Q: What chemical problem does this site pose?

A: The target, a repressor, presents exposed tyrosines and small aliphatic residues among polar and charged groups. A nanobody must cover the greasy parts while accommodating the polar ones. The structures and binding effects here are all computed and would need experimental confirmation.

Q: The target sequence is: MNSERGDMMCFDYSALIGRIIEKYGNRYAFAYAIGLSERSLSLKLNDKIGWRDSEIAKACELLSIPREEIQVYFFNYKVQNN

The starting nanobody is: QVQLQESGGGLVQPGGSLRLSCAASGRLPNVVSPSWFRQAPGKEREFVAVAIRASGRTFYADSVQGRFTVSRDDAKNTVYLQMNSLKPEDTAVYYCAITKRTRSGDYYEYWGQGTQVTVSS

Backbone model:
């Protein structure tokens, strides 16, 4: 299904990626820790597929992300000016 | 261009030990988080161990925890994997990998060519 510009928000996972590298060294080690395939994690981090609630909860536990900061890592919308 | 070369693989009996080395050739100014992976025949590559530069922490797959130790010698630009109490299920090609952070903040992974470890009676 194709996304249309303007009506769909895309998430920027740059902060999440940085936190992953800080805590686990690389995305592949983190994929192991969270129980995702390397491909699935890559697709999620590139905003190609979504995150399940349980996956976000596990990621926050593994990465020591407090509840009040979830939006910084998982719901950080890319800014688009028209 | 960065090239990684693993060494120290071989044939060993169950319960034995091996020490793998991973030496880098070329420039490695910002080596981050050297890691080890392995791939058994007919299986997907799996994570083994990582040494996290930022925290100094090490992290291991459950299957190797307590038996394998990752370490580094920054002066020689070399990463090691000490493998003790080896089991037949540890048989695989072992790869080292490093992650580098660029000036722009991007991350790149560089992979070695692999070294064979065979554990059998």
């Amino acid at each position: 299904m194709n996304s249309e510009r303007g009506d769909m928000m895309c998430f920027d996972y740059s902060a999440l990626i940085g936190r992953i590298i800080e805590k686990y060294g690389n995305r592949y080690a983190f994929a192991y820790a969270i129980g995702l395939s390397e491909r699935s994690l890559s697709l999620k981090l590139n905003d190609k597929i979504g995150w399940r609630d349980s996956e976000i909860a596990k990621a926050c536990e593994l990465l020591s992300i407090p509840r009040e900061e979830i939006q910084v890592y998982f719901f950080n919308y890319k800014v688009q000016n028209n | 261009q960065v090239q990684l070369q693993e060494s120290g693989g071989g044939l060993v009996q169950p319960g034995g030990s091996l020490r793998l080395s991973c030496a880098a050739s070329g420039r490695l100014p910002n080596v981050v988080s050297p890691s080890w992976f392995r791939q058994a025949p007919g299986k997907e590559r799996e994570f083994v161990a990582v040494a996290i530069r930022a925290s100094g922490r090490t992290f291991y797959a459950d299957s190797v925890q307590g038996r394998f130790t990752v370490s580094r010698d920054d002066a020689k630009n070399t990463v090691y994997l000490q493998m003790n109490s080896l089991k037949p299920e540890d048989t695989a090609v072992y790869y080292c990998a490093i992650t580098k952070r660029t000036r722009s903040g991007d991350y790149y992974e560089y992979w070695g060519q692999g070294t064979q470890v065979t554990v059998s009676s």

How are they numbered?

A: Sequentially along each chain, without an antibody scheme. Substitutions are always in the nanobody, and each variant is compared with the parent, the best design so far.

Q: In CDR3, Glu109 forms a salt bridge with target Arg27 and rests against Tyr28. With Glu109Asp, would predicted binding get stronger?

A: No, it would weaken. Aspartate keeps both contacts and adds a hydrogen bond to target Tyr28, so the contacts don't explain the loss.

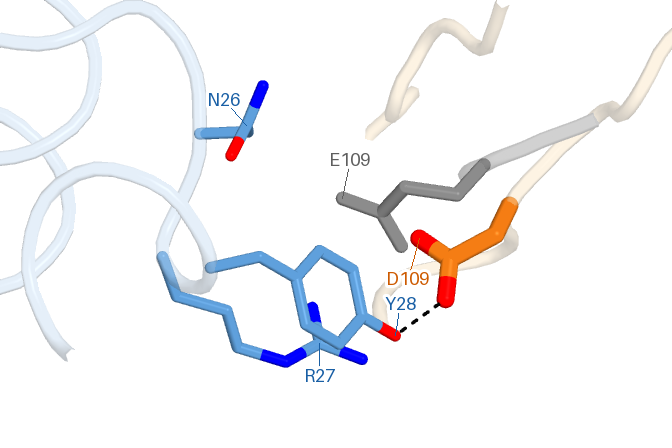
Glu109Asp beside target Asn26, Arg27 and Tyr28, with the old side chain gray, the new one orange and target residues blue. Throughout, dashed lines are the polar contacts of just the one model drawn; the text goes by what most predictions agree on, which may be fewer bonds.

Q: Asn30 in CDR1 has no steady target contact. Is Asn30Gly a predicted upgrade or downgrade?

A: An upgrade, and it becomes the parent. Glycine makes no contact either, but its backbone freedom may help the loop settle.

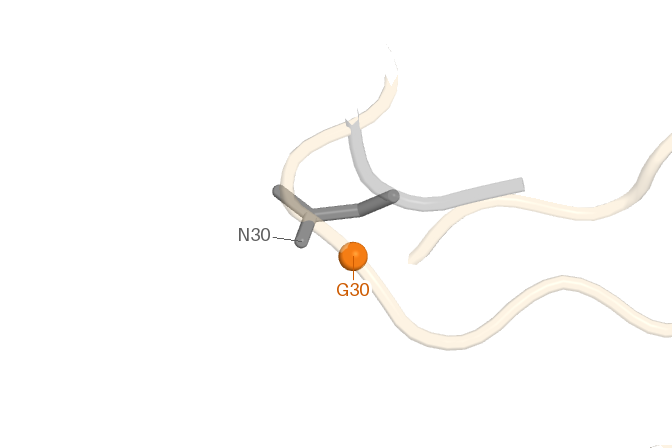
Asn30Gly, with no target residue close enough to show.

Q: Ser33 touches target Gly25, Ser35 hydrogen-bonds to target Asn26, and Phe59 meets target Tyr24, Tyr32 and Ala33. Is combining Ser33Arg, Ser35Asp and Phe59Tyr bad news for modelled binding?

A: Yes, very bad. No reliable bound arrangement emerges. Larger, charged replacements for the serines may fit poorly, but the three effects can't be separated.

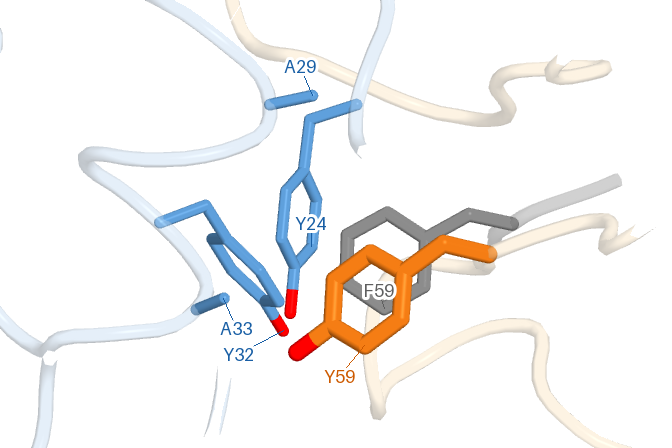
Phe59Tyr beside target Tyr24, Ala29, Tyr32 and Ala33.

Q: Would Ser35Glu alone, replacing that CDR1 partner of target Asn26, strengthen the predicted grip?

A: No, it weakens greatly, and the binder's placement becomes uncertain. A site suited to a small hydroxyl probably cannot accommodate a long, charged side chain.

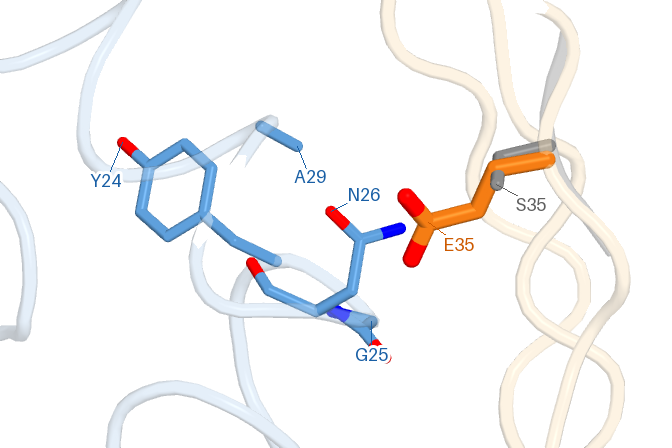
Ser35Glu, laid onto the parent's pose, near target Tyr24, Gly25, Asn26 and Ala29.

Q: Arg57 in CDR2 hydrogen-bonds to the backbone of target Lys23 and leans on Tyr24. With Arg57Asn, would computed binding get stronger?

A: No, it would stay about the same, so the parent stands. Asparagine makes no steady contact, which suggests that arginine's contacts are dispensable.

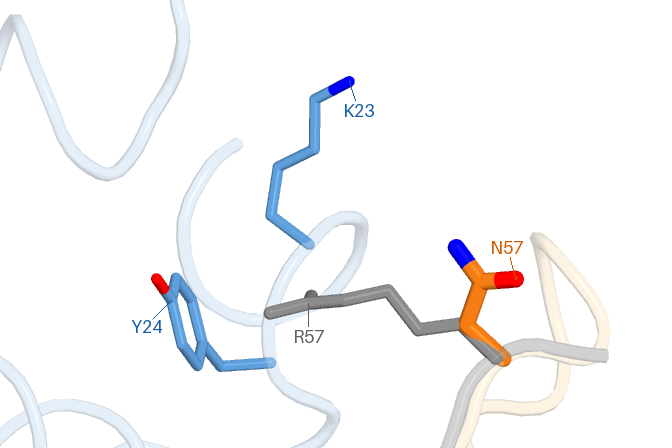
Arg57Asn near target Lys23 and Tyr24.

Q: Val50 in CDR2 grazes target Tyr24, Gly25, Asn26 and Ala29. Is Val50Ile an upgrade or a downgrade?

A: A large predicted downgrade. Isoleucine presses against target Gly25 and Ala29, while the binder's Arg57 loses its hydrogen bond. One extra carbon may be enough to push the surfaces out of register.

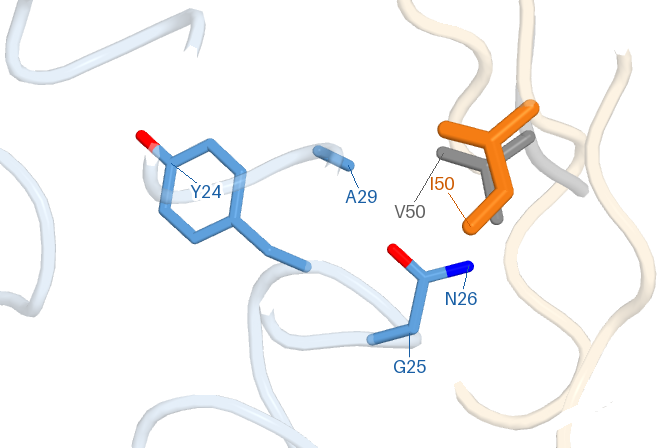
Val50Ile beside target Tyr24, Gly25, Asn26 and Ala29.

Q: Ser35 bonds to target Asn26, Phe59 covers the patch around target Tyr32, and Glu109 now only rests on target Tyr28. Are Ser35Thr, Phe59Trp and Glu109Val together bad news?

A: Yes, predicted binding falls sharply, with no dependable pose. Threonine keeps a hydroxyl, but both it and tryptophan add bulk, so crowding is one possibility.

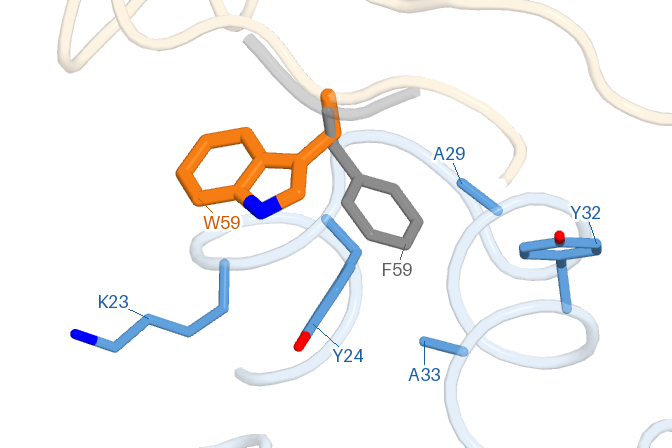
Phe59Trp, laid onto the parent's pose, near target Lys23, Tyr24, Ala29, Tyr32 and Ala33.

Q: Would Arg57Ala, trimming the side chain that reaches target Lys23 and Tyr24, strengthen the grip?

A: No, the modelled grip weakens. Alanine has no steady contact, but neither does asparagine, so lost contacts alone can't explain the difference.

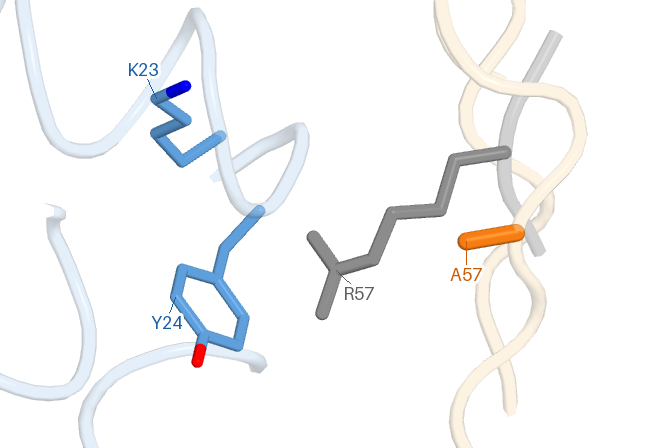
Arg57Ala near target Lys23 and Tyr24.

Q: Ile52 and Phe59 in CDR2 both touch target Tyr24, and Ser35 bonds to target Asn26. With Ser35Leu, Ile52Tyr and Phe59Tyr, would binding get stronger?

A: No, it is expected to weaken drastically, and no convincing complex forms. Leucine cannot make serine's hydrogen bond and all three side chains grow, so any could contribute.

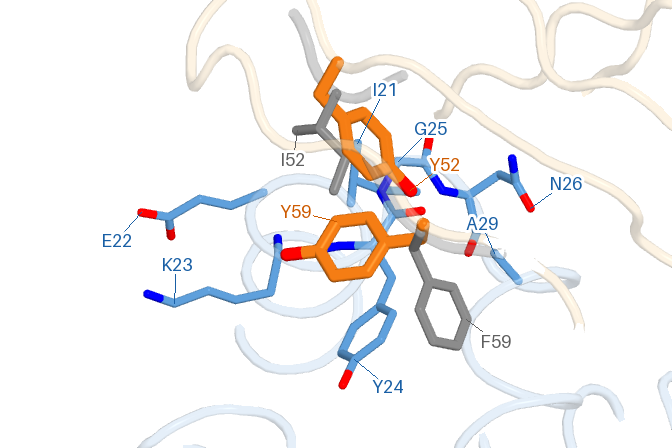
Ile52Tyr and Phe59Tyr, laid onto the parent's pose, beside target Ile21 through Asn26 and Ala29.

Q: Is Arg57Met, again replacing the partner of target Lys23 and Tyr24, an upgrade or a downgrade?

A: A predicted downgrade. Methionine has no steady contact. Binder Ser33 and Ile52 gain contacts with target Gly25, but Phe59 loses target Ala33. Since asparagine is tolerated and alanine and methionine are not, position 57 may prefer polarity.

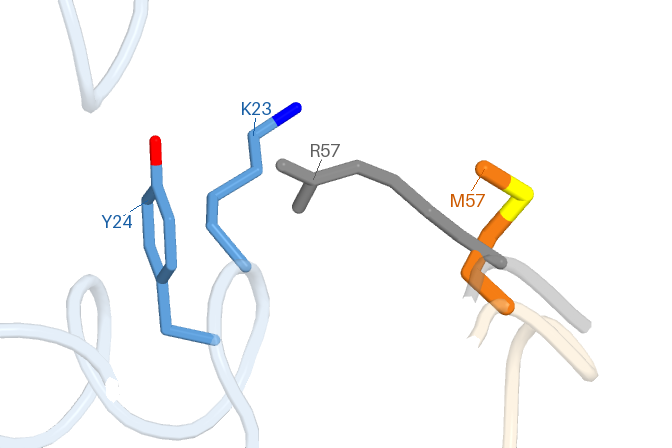
Arg57Met near target Lys23 and Tyr24.

Q: Tyr107 in CDR3 lies against target Ile17 and Ile21, Glu109 against target Tyr28, and Ser35 bonds to target Asn26. Is combining Ser35Lys, Tyr107Ser and Glu109Asp bad news?

A: Yes, the computed loss is large and the pose unresolved. Serine probably cannot cover the isoleucines as a ring does, though the long lysine could equally be responsible.

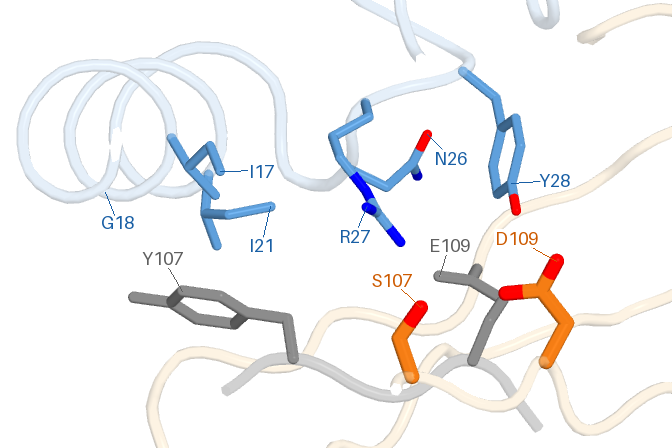
Tyr107Ser and Glu109Asp, laid onto the parent's pose, near target Ile17, Ile21, Arg27 and Tyr28.

Q: Would Ser35Pro, Val50Ile and Tyr107His strengthen the grip? The old residues meet target Asn26, the Gly25 region and the two isoleucines, respectively.

A: No, the predicted grip is far weaker, without a trustworthy pose. Val50Ile is already costly alone, and proline removes the hydroxyl, so histidine's own effect is unknown.

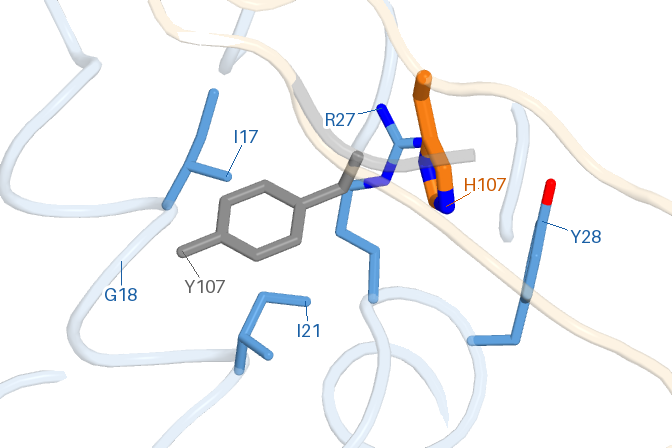
Tyr107His, laid onto the parent's pose, near target Ile17, Gly18, Ile21, Arg27 and Tyr28.

Q: Arg53 in CDR2 has no steady target contact. With Arg53Val, would modelled binding get stronger?

A: Yes, and this becomes the parent, retaining Asn30Gly. Valine makes no contact either, but binder Ser33 gains a hydrogen bond to the backbone of target Gly25. The benefit may come from how the neighboring loops sit.

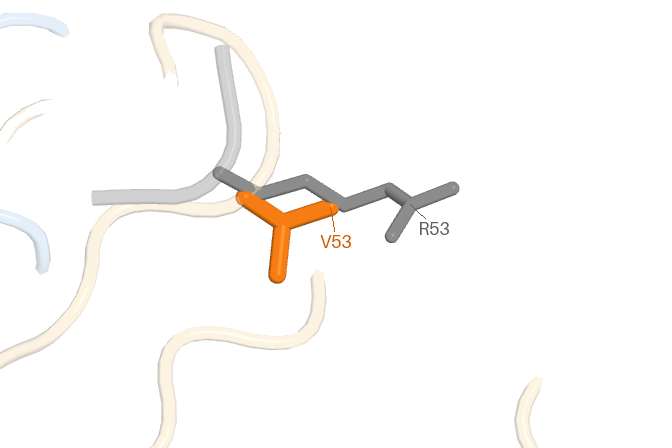
Arg53Val, with no target residue close enough to show.

Q: Ile52 now rests on target Tyr24 and Gly25. Is Ile52Pro an upgrade or a downgrade?

A: A steep predicted downgrade, with no settled binding position. Proline offers less packing surface and constrains the backbone, which may distort CDR2.

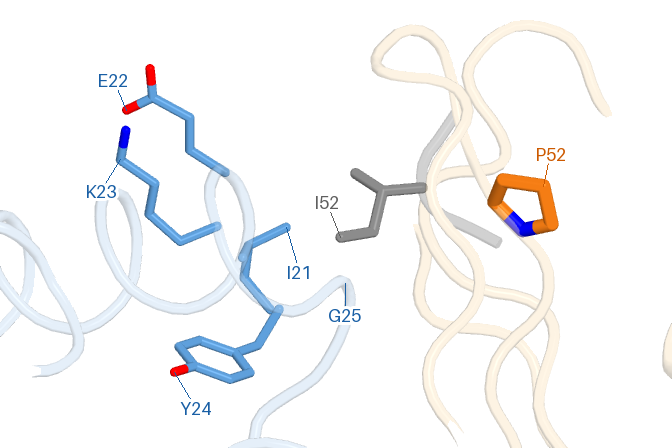
Ile52Pro beside target Ile21 through Gly25.

Q: Is Val50Trp, at the light contact with target Tyr24, Gly25, Asn26 and Ala29, bad news?

A: Yes, computed binding is far worse, and the binder finds no clear seat. As with isoleucine, the likely trouble is lack of room.

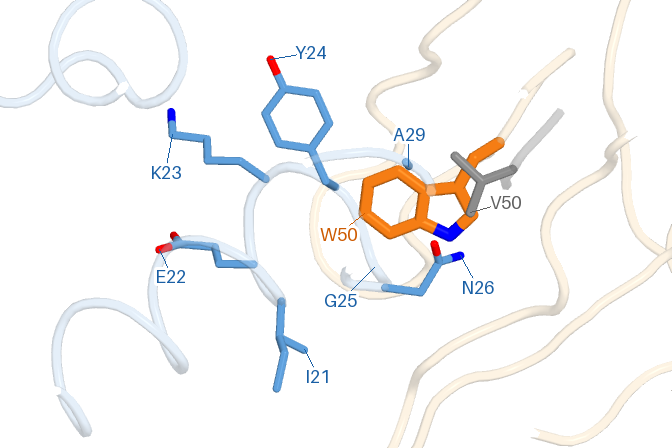
Val50Trp beside target Ile21 through Asn26 and Ala29.

Q: Would Ser35Asn, Ile52Tyr and Glu109Leu strengthen the grip? The old residues contact target Asn26, the Tyr24 and Gly25 pair, and Tyr28, respectively.

A: No, the expected grip weakens severely, and the geometry is uncertain. Asparagine can hydrogen-bond but needs more space than serine, although either companion substitution could also matter.

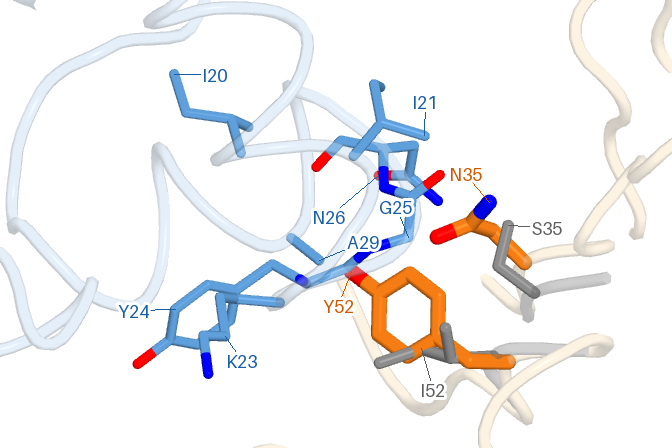
Ile52Tyr and Ser35Asn, laid onto the parent's pose, near target Ile21, Tyr24, Gly25 and Asn26.

Q: The binder's Val32 and Pro34 in CDR1 and Lys100 in CDR3 lack steady target contacts. With Val32Ala, Pro34Arg and Lys100Ile, would binding get stronger?

A: Yes, in the prediction, and all three join the parent. The new alanine brushes target Ile21, while the other two make no steady contact. Loop shape may improve, but no single substitution can take the credit.

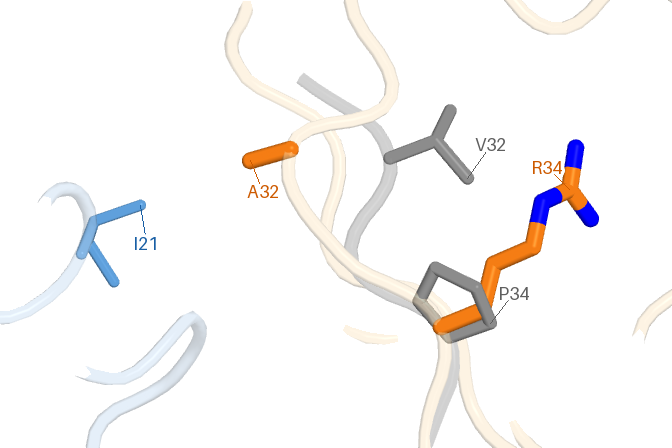
Val32Ala and Pro34Arg near target Ile21.

Q: Phe59 now spans target Tyr24, Ala29, Tyr32 and Ala33. Is Phe59Ala an upgrade or a downgrade?

A: A large modelled downgrade. Alanine loses all those contacts, probably leaving a hydrophobic patch uncovered.

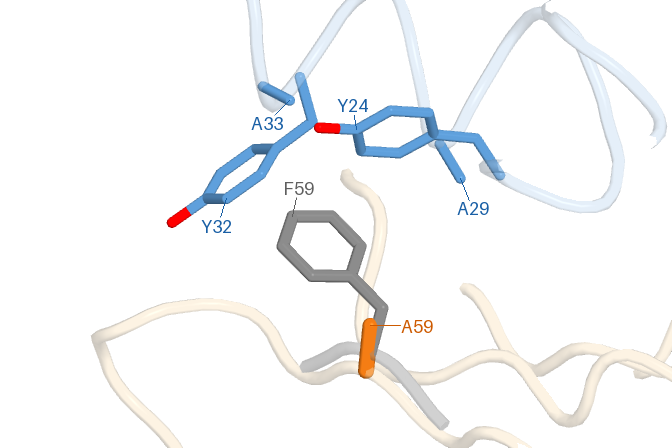
Phe59Ala beside target Tyr24, Ala29, Tyr32 and Ala33.

Q: Ser35 still bonds to target Asn26, Val50 rests on target Ala29, and Phe59 covers that same patch. Is combining Ser35Asn, Val50Met and Phe59Ile bad news?

A: Yes, predicted binding drops heavily, with no credible pose. Two apparently tight positions grow and an aromatic ring disappears, so the cause remains unassigned.

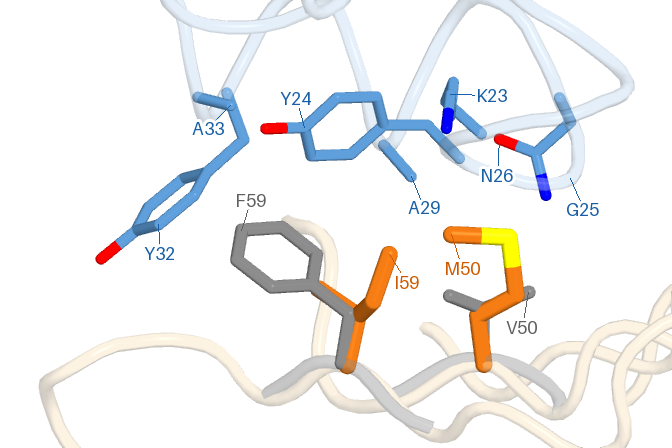
Val50Met and Phe59Ile, laid onto the parent's pose, near target Tyr24, Gly25, Ala29 and Tyr32.

Q: Which design is best overall?

A: The one carrying Asn30Gly, Val32Ala, Pro34Arg, Arg53Val and Lys100Ile. Its predicted binding is far better than the starting design's, and its interface is modelled with confidence.

Its sequence is: QVQLQESGGGLVQPGGSLRLSCAASGRLPGVASRSWFRQAPGKEREFVAVAIVASGRTFYADSVQGRFTVSRDDAKNTVYLQMNSLKPEDTAVYYCAITIRTRSGDYYEYWGQGTQVTVSS

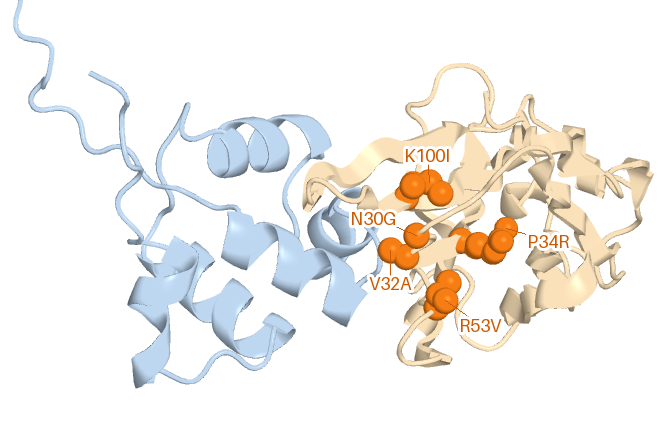
The final complex, with the target pale blue, the binder pale orange and side chains that differ from the start as orange spheres.

Q: What does this target want from a binder?

A: The predictions favor small residues facing target Gly25, Asn26 and Ala29: Ser33 and Ser35 for hydrogen bonds, and Val50 for a close fit. Beside them, they favor hydrophobic cover from Ile52 on target Tyr24 and Phe59 across the tyrosine and alanine patch.

Framework residues contribute too, though none is varied. Phe37 and Trp111 meet target Tyr28; Phe47, Ala61 and the backbone of Asp62 meet target Tyr32; and Arg45 pairs with target Glu38. In CDR3, Tyr107 covers target Ile17 and Ile21, while glutamate is preferred to aspartate at 109, opposite target Arg27. Position 57 seems to suit a polar side chain.

The predicted gains all come from loop positions that had no steady target contact. The changes to avoid are enlarging Val50, putting proline at 52, stripping the ring from Phe59 and replacing Ser35, though only glutamate is tried there alone.